# Substitutions in a minibinder against a DUF3489 protein

Target, a DUF3489 domain-containing protein from Roseobacteraceae: MTEQQSQPLKTDHAKPRPSKLAGRTKSGELCKLLSRRSGATVAQLQSKLDWQPHTIRAAISRLRKAGVTIDLDRSGRSPRYRIVSHGADQ

Starting minibinder, 91 residues: NYYIYYFFRYLLERNVSDTRAFFAAYDALIELADDYDRRMRRRRRRRRELREFQRLIREATTMYESSDDSPESRQQILRVFRRIFEFIERN

Predicted structure:
Amino acid sequence: MTEQQSQPLKTDHAKPRPSKLAGRTKSGELCKLLSRRSGATVAQLQSKLDWQPHTIRAAISRLRKAGVTIDLDRSGRSPRYRIVSHGADQ
Amino acid sequence: NYYIYYFFRYLLERNVSDTRAFFAAYDALIELADDYDRRMRRRRRRRRELREFQRLIREATTMYESSDDSPESRQQILRVFRRIFEFIERN
Repeated sequence: MTEQQSQPLKTDHAKPRPSKLAGRTKSGELCKLLSRRSGATVAQLQSKLDWQPHTIRAAISRLRKAGVTIDLDRSGRSPRYRIVSHGADQ
Repeated sequence: NYYIYYFFRYLLERNVSDTRAFFAAYDALIELADDYDRRMRRRRRRRRELREFQRLIREATTMYESSDDSPESRQQILRVFRRIFEFIERN
């Protein structure tokens, strides 16, 4: 007797879309850039992702809603966004 | 939507120096703006409105990124935020 009807085989693996998927897409690249020790400026994010600034900031807001702590550091010459809680303690 | 209105009113009238509230208002506005941009890209008859909206958003993000974070700069940014919010509310 098996319980395969509880297993989610109803959905085929959705293939990543080029512009909206987490992990291996531009959203995943956003997380990588923000995870760097110095984070990233909006100009750097725009150059790498080819997104408008407001799209970048909306994506950052959505990451915050998903539980990612992201700071805006204005202490340097250019403001930088950086993921903080991941790997913060050493 | 109503909480974004309260954020702008609170910041402009009472406490433009509240950094946490200022960032929260910006994040809420930017998320609302991105949602509006996606909806309006689906609607072909409003392209002029979409171009004006995109100008306002570019102005706001440029001011925010380059801000010296003074009370005066925050007030100017908040006024652009309010214009964007009013633009969105008019559909």

The target site is rich in positive charge. Its helical part includes His54, Arg57, Ala58, Ser61, Arg62, Arg64 and Lys65, while strands and loops supply Leu72, Arg74, Pro79 and Tyr81. The binder meets it with helices 2 and 3.

All structures and binding effects here are computed, not measured in a laboratory. Each trial modifies the best design so far, called the parent, and is compared with it.

## Trial 1: Glu65→Leu

Is Glu65→Leu likely to make the binder stickier toward the target?

Prediction: No, likely far less sticky. In helix 3, Glu65 forms a salt bridge with target Arg57 and rests against target Val42 and Pro79. Leucine cannot pair with a charge, which may explain why the variant has no reliable placement.

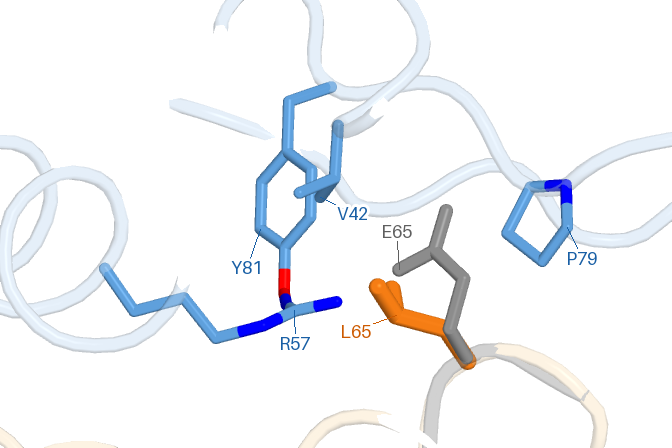
Glu65→Leu laid onto the parent's pose, with the old side chain gray, the new one orange, and target Val42, Arg57, Pro79 and Tyr81 blue. The close-ups each come from a single predicted structure, whose polar contacts are dashed; only those that persist from model to model count as bonds in the text.

## Trial 2: Glu31→Tyr

Does Glu31→Tyr improve complementarity at the interface?

Prediction: No, modelled binding worsens. From helix 2, Glu31 hydrogen-bonds to target Ser61, touches target Arg62 and pairs with target Lys65. The variant's position is uncertain, but a bulky neutral ring plausibly suits this basic patch less well.

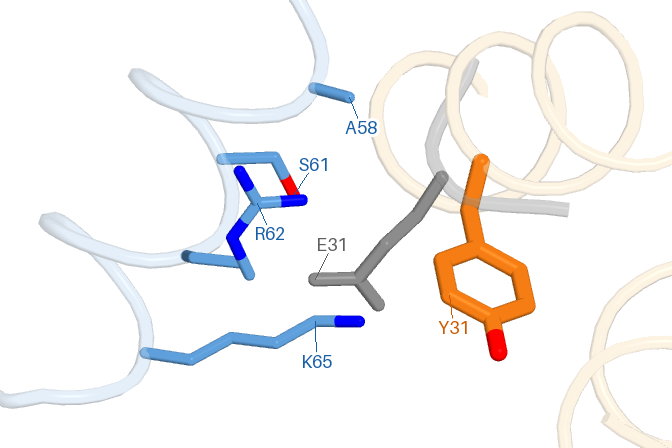
Glu31→Tyr with target Ala58, Ser61, Arg62 and Lys65.

## Trial 3: Phe23→Val

What happens to binding in the Phe23→Val variant?

Prediction: It likely goes up, and this becomes the parent. Phe23, in helix 2, lies against target Leu72, whereas valine only grazes target Arg64. Binder Asp27 and Asp37 gain hydrogen bonds to target Ser61 and His54 respectively, though some contacts disappear, including binder Asp69's salt bridge to target Arg74. Removing the ring may let the helix settle more favorably.

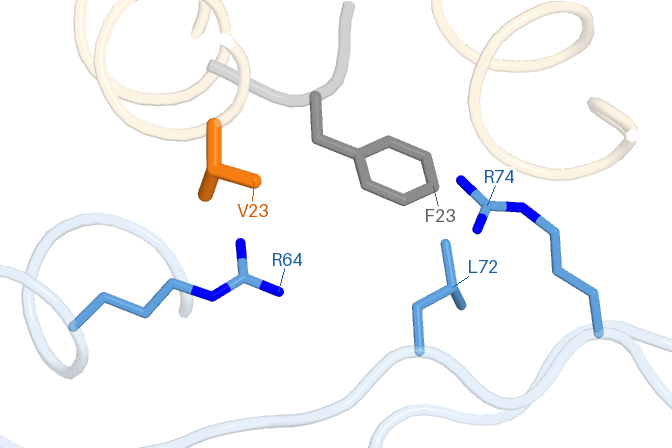
Phe23→Val with target Arg64, Leu72 and Arg74.

## Trial 4: Ile30→Val

Would Ile30→Val hurt how this binder sticks to the target?

Prediction: No, it should help, and Val30 is carried forward. This helix 2 isoleucine touches target Arg57 and Ala58; valine keeps only the former. Binder Tyr26 gains a hydrogen bond to target Arg57, and binder Glu31 trades packing against target Lys65 for Ala58. One carbon fewer may ease a tight fit.

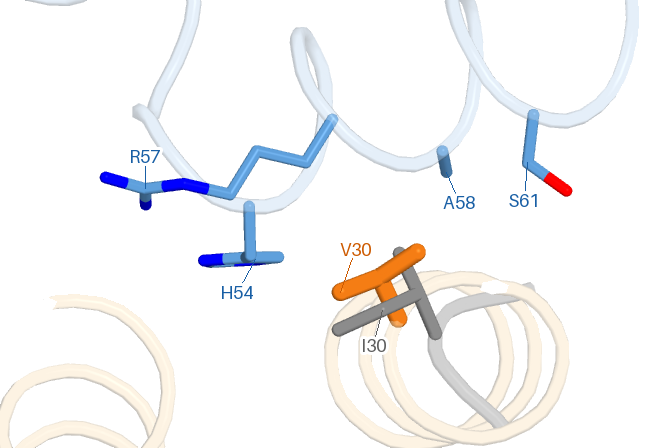
Ile30→Val with target His54, Arg57, Ala58 and Ser61.

## Trial 5: Gln54→Leu and Ser66→Arg

Are Gln54→Leu and Ser66→Arg likely to make the binder stickier?

Prediction: Yes, likely stickier, and both helix 3 substitutions join the parent. Gln54 has no consistent partner, while leucine lies against target His54. Ser66 skims target Arg74 and Pro79, while arginine settles against that proline. Added packing may explain the gain, but neither substitution can be credited separately.

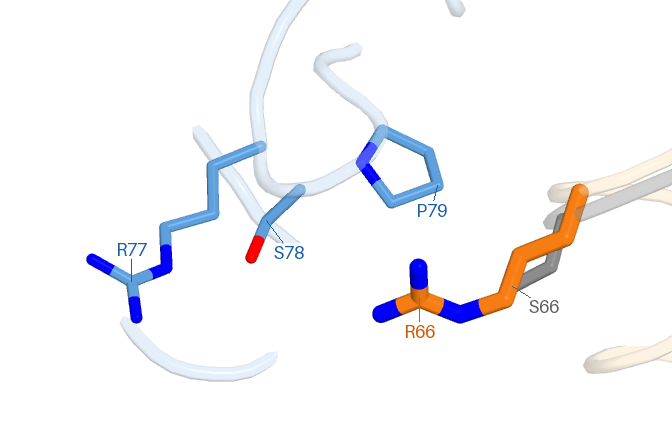
Ser66→Arg with target Arg77, Ser78 and Pro79.

## Trial 6: Asp27→Glu and Glu65→Ala

Do Asp27→Glu and Glu65→Ala improve complementarity with the target?

Prediction: No, computed binding worsens sharply, with no dependable arrangement. In helix 2, Asp27 engages target Ser61 and Arg64. Binder Glu65 now hydrogen-bonds to target Arg74 and Tyr81 besides pairing with Arg57. Lengthening one acid or removing the other could account for the loss.

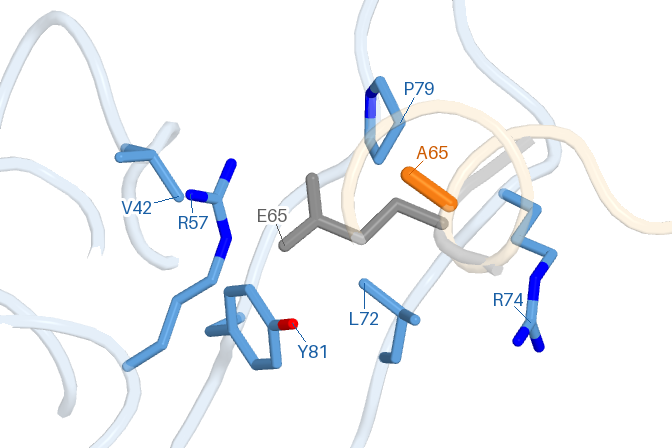
Glu65→Ala laid onto the parent's pose, with target Arg57, Leu72, Arg74, Pro79 and Tyr81.

## Trial 7: Tyr26→Phe

What happens to binding with Tyr26→Phe?

Prediction: It likely drops steeply. Tyr26, in helix 2, hydrogen-bonds to target Tyr81. Phenylalanine keeps the ring but lacks the hydroxyl, and the variant cannot be placed with confidence. That suggests the polar tip matters here.

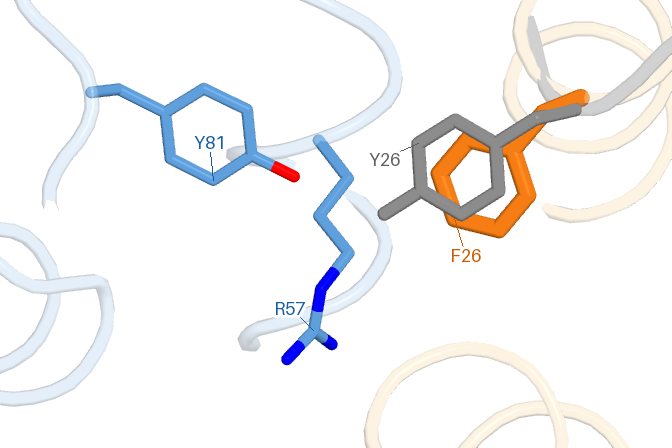
Tyr26→Phe laid onto the parent's pose, with target Arg57 and Tyr81.

## Trial 8: Val30→Ile and Arg66→Lys

Would Val30→Ile with Arg66→Lys hurt how the binder sticks?

Prediction: Yes, the pair is predicted to hurt. The binder sits differently, with residue 30 touching target Thr55 and Ala58 instead of Arg57 and Ala58. Binder Lys66 preserves arginine's charge but loses its contact with target Pro79. This trial alone cannot separate the two effects.

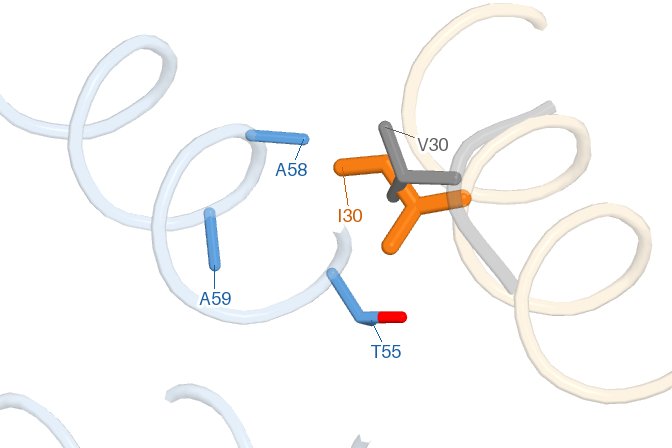
Val30→Ile, the parent laid onto the new pose, with target Thr55, Ala58 and Ala59.

## Trial 9: Glu65→Asp

Is Glu65→Asp likely to make the binder stickier?

Prediction: No, likely much less sticky. Aspartate retains the salt bridge with target Arg57 and contact with Pro79, but no longer engages target Leu72, Arg74 or Tyr81. Binder Tyr26 and Thr61 also lose their hydrogen bonds. Charge alone seems insufficient: glutamate's extra carbon probably supplies the necessary reach.

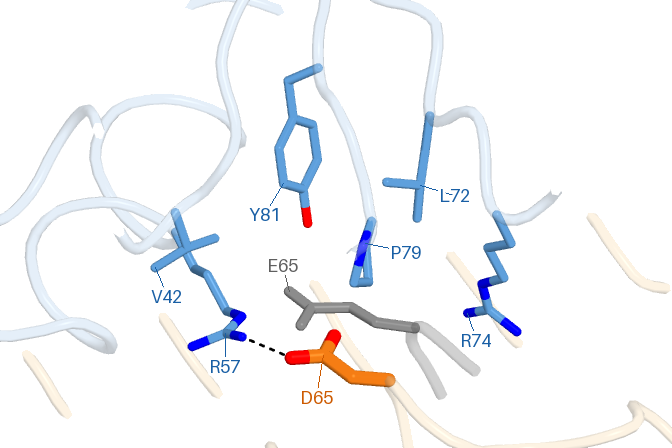
Glu65→Asp with target Arg57, Leu72, Arg74, Pro79 and Tyr81.

## Trial 10: Val30→Ile and Glu65→Asn

Do Val30→Ile and Glu65→Asn improve the fit at the interface?

Prediction: No, expected binding worsens greatly, and no clear complex emerges. Isoleucine adds bulk beside target Arg57 and Ala58, while asparagine lacks both the length and the charge that glutamate presents to that arginine. Either or both could be responsible.

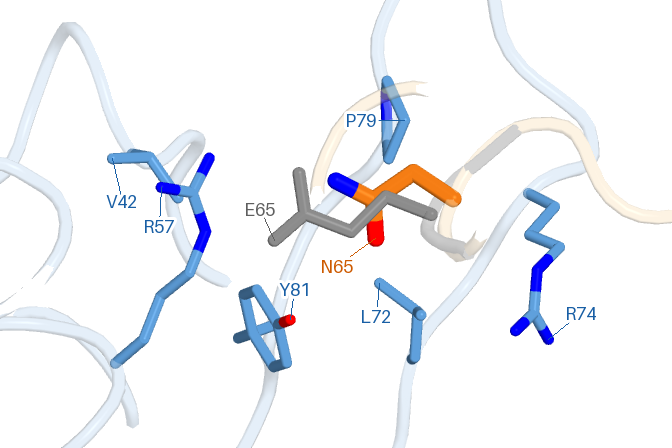
Glu65→Asn laid onto the parent's pose, with target Arg57, Leu72, Arg74, Pro79 and Tyr81.

## Trial 11: Val30→Ile

What happens to binding with Val30→Ile alone?

Prediction: It likely falls sharply. The binder shifts, and residue 30 keeps target Ala58 but loses Arg57, consistent with crowding by the extra carbon. This substitution could therefore explain trial 8, although the contacts do not show why that loss is milder.

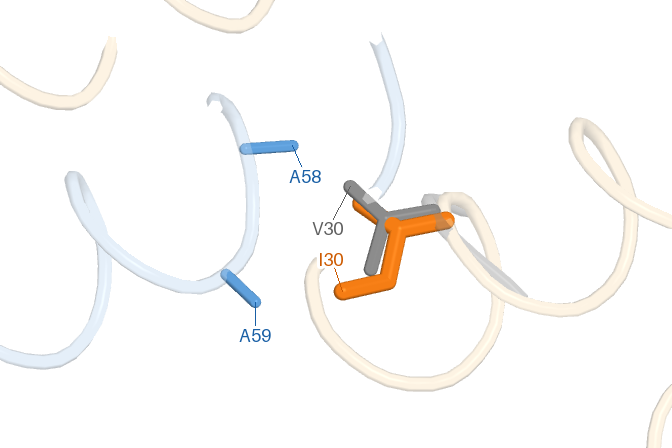
Val30→Ile, the parent laid onto the new pose, with target Ala58 and Ala59.

## Trial 12: Leu54→Ala and Glu65→Ala

Would Leu54→Ala with Glu65→Ala hurt the binder's grip?

Prediction: Yes, they are predicted to hurt badly, leaving its placement unresolved. The alanines remove the side chain resting on target His54 and the acid paired with target Arg57. Earlier results make position 65 a probable cause; the share due to binder position 54 is unknown.

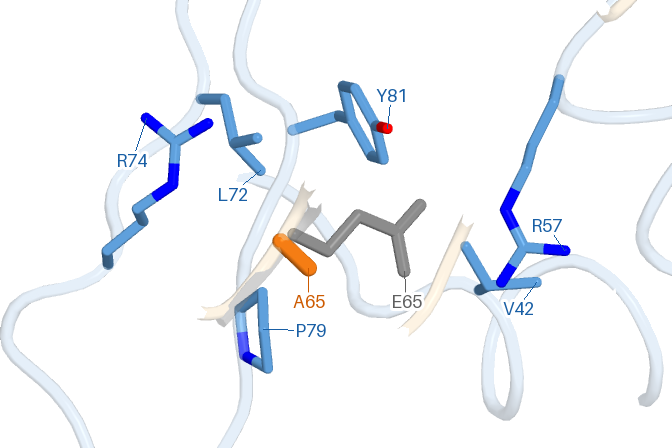
Glu65→Ala laid onto the parent's pose, with target Arg57, Leu72, Arg74, Pro79 and Tyr81.

## Trial 13: Asp27→Asn

Is Asp27→Asn likely to make the binder stickier?

Prediction: No, likely far less sticky. Asp27 makes a salt bridge with target Arg64 and a backbone hydrogen bond with target Ser61; asparagine merely brushes both. Binder Tyr26, Glu65 and Arg66 lose contacts too. Because asparagine is about the size of aspartate, the missing charge is the likeliest explanation.

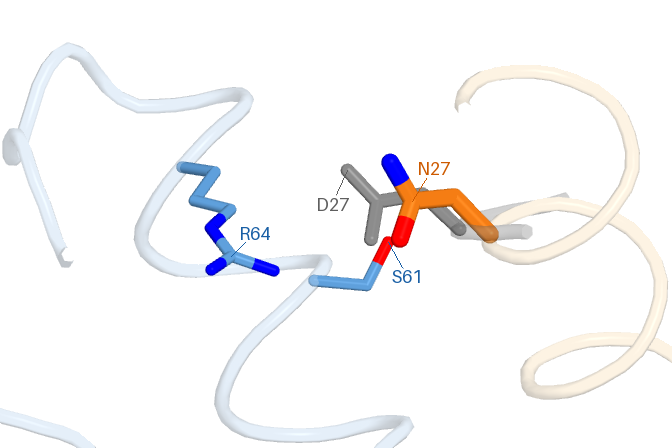
Asp27→Asn with target Ser61 and Arg64.

## Trial 14: Glu65→Gly

Does Glu65→Gly improve complementarity at the interface?

Prediction: No, modelled binding worsens greatly, without a trustworthy bound structure. Glycine has no side chain to reach target Arg57, Leu72, Pro79 or Tyr81, and its flexibility may also loosen helix 3.

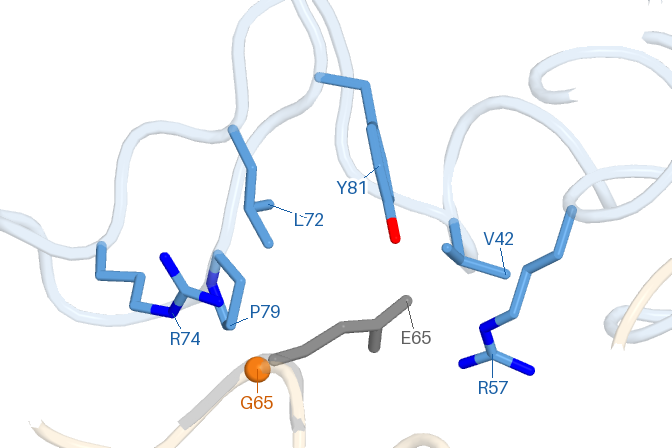
Glu65→Gly laid onto the parent's pose, with target Arg57, Leu72, Arg74, Pro79 and Tyr81.

## Trial 15: Tyr64→Lys

What happens to binding in the Tyr64→Lys variant?

Prediction: It likely goes down a long way. In helix 3, Tyr64 leans on target Leu72 and makes a backbone hydrogen bond with target Arg74. Lysine replaces the ring with a positive charge near that arginine, which may explain why no convincing fit appears.

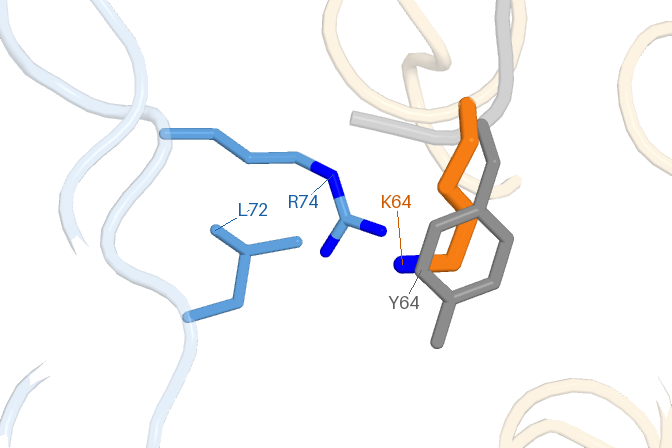
Tyr64→Lys laid onto the parent's pose, with target Leu72 and Arg74.

## Trial 16: Ala33→Tyr

Would Ala33→Tyr hurt how this binder sticks?

Prediction: Yes, it is predicted to hurt severely. Ala33, in helix 2, only lightly touches target His54, and the variant's docking is uncertain. A light contact need not mean spare room: tyrosine may be too large to fit.

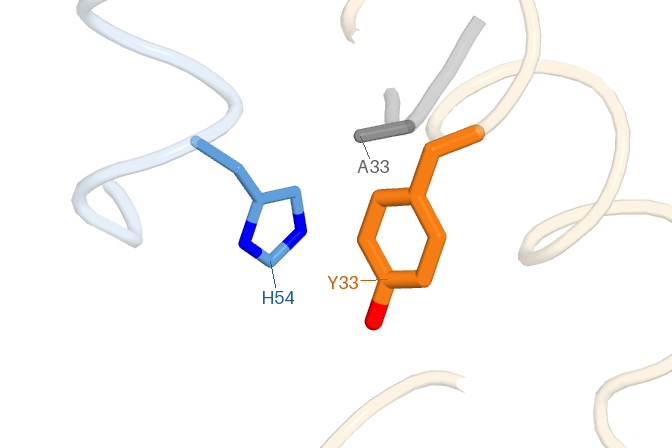
Ala33→Tyr laid onto the parent's pose, with target His54.

## Trial 17: Asp34→Pro and Leu54→Met

Are Asp34→Pro and Leu54→Met likely to make the binder stickier?

Prediction: No, likely much less sticky, with no well-defined placement. Asp34 hydrogen-bonds to target Thr55, touches Ala58 and pairs with target Arg62. Proline removes that acid and may distort helix 2, while methionine alters the side chain facing target His54. Proline is chemically the more disruptive, but neither is tested alone.

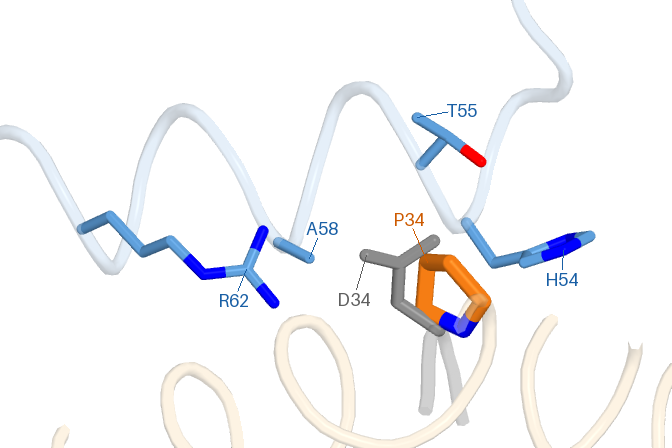
Asp34→Pro laid onto the parent's pose, with target His54, Thr55, Ala58 and Arg62.

## The resulting design

The best design comes from trial 5 and carries Phe23→Val, Ile30→Val, Gln54→Leu and Ser66→Arg. It is predicted to bind far better than the starting design, with a confidently modelled interface.

Its sequence: NYYIYYFFRYLLERNVSDTRAFVAAYDALVELADDYDRRMRRRRRRRRELREFLRLIREATTMYERSDDSPESRQQILRVFRRIFEFIERN

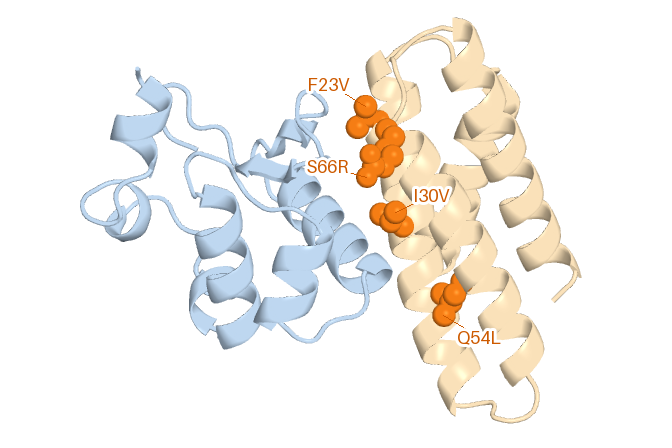
The whole final complex, target pale blue and binder pale orange, with side chains that differ from the start as orange spheres.

## What this target wants from a binder

The predictions favor acids facing the target's basic residues: binder Asp27 with target Arg64, Glu31 with Lys65, Asp34 with Arg62, and Glu65 with Arg57. Position 27 appears to need the charge, and position 65 both the charge and glutamate's length.

Around these, they favor binder Tyr26 offering its hydroxyl to target Tyr81, and binder Tyr64 covering target Leu72. Binder Asp37 and Thr61 add hydrogen bonds, though neither is varied. Valine is preferred to the larger starting residues at binder positions 23 and 30, and Leu54 with Arg66 is favored as a pair, touching target His54 and Pro79.

The predictions argue against neutralizing the interface acids, adding bulk at binder positions 30 or 33, placing lysine at 64 and, less certainly, putting proline in helix 2. Even substitutions as conservative as Glu65→Asp, Tyr26→Phe and Asp27→Asn carry large predicted costs at this site.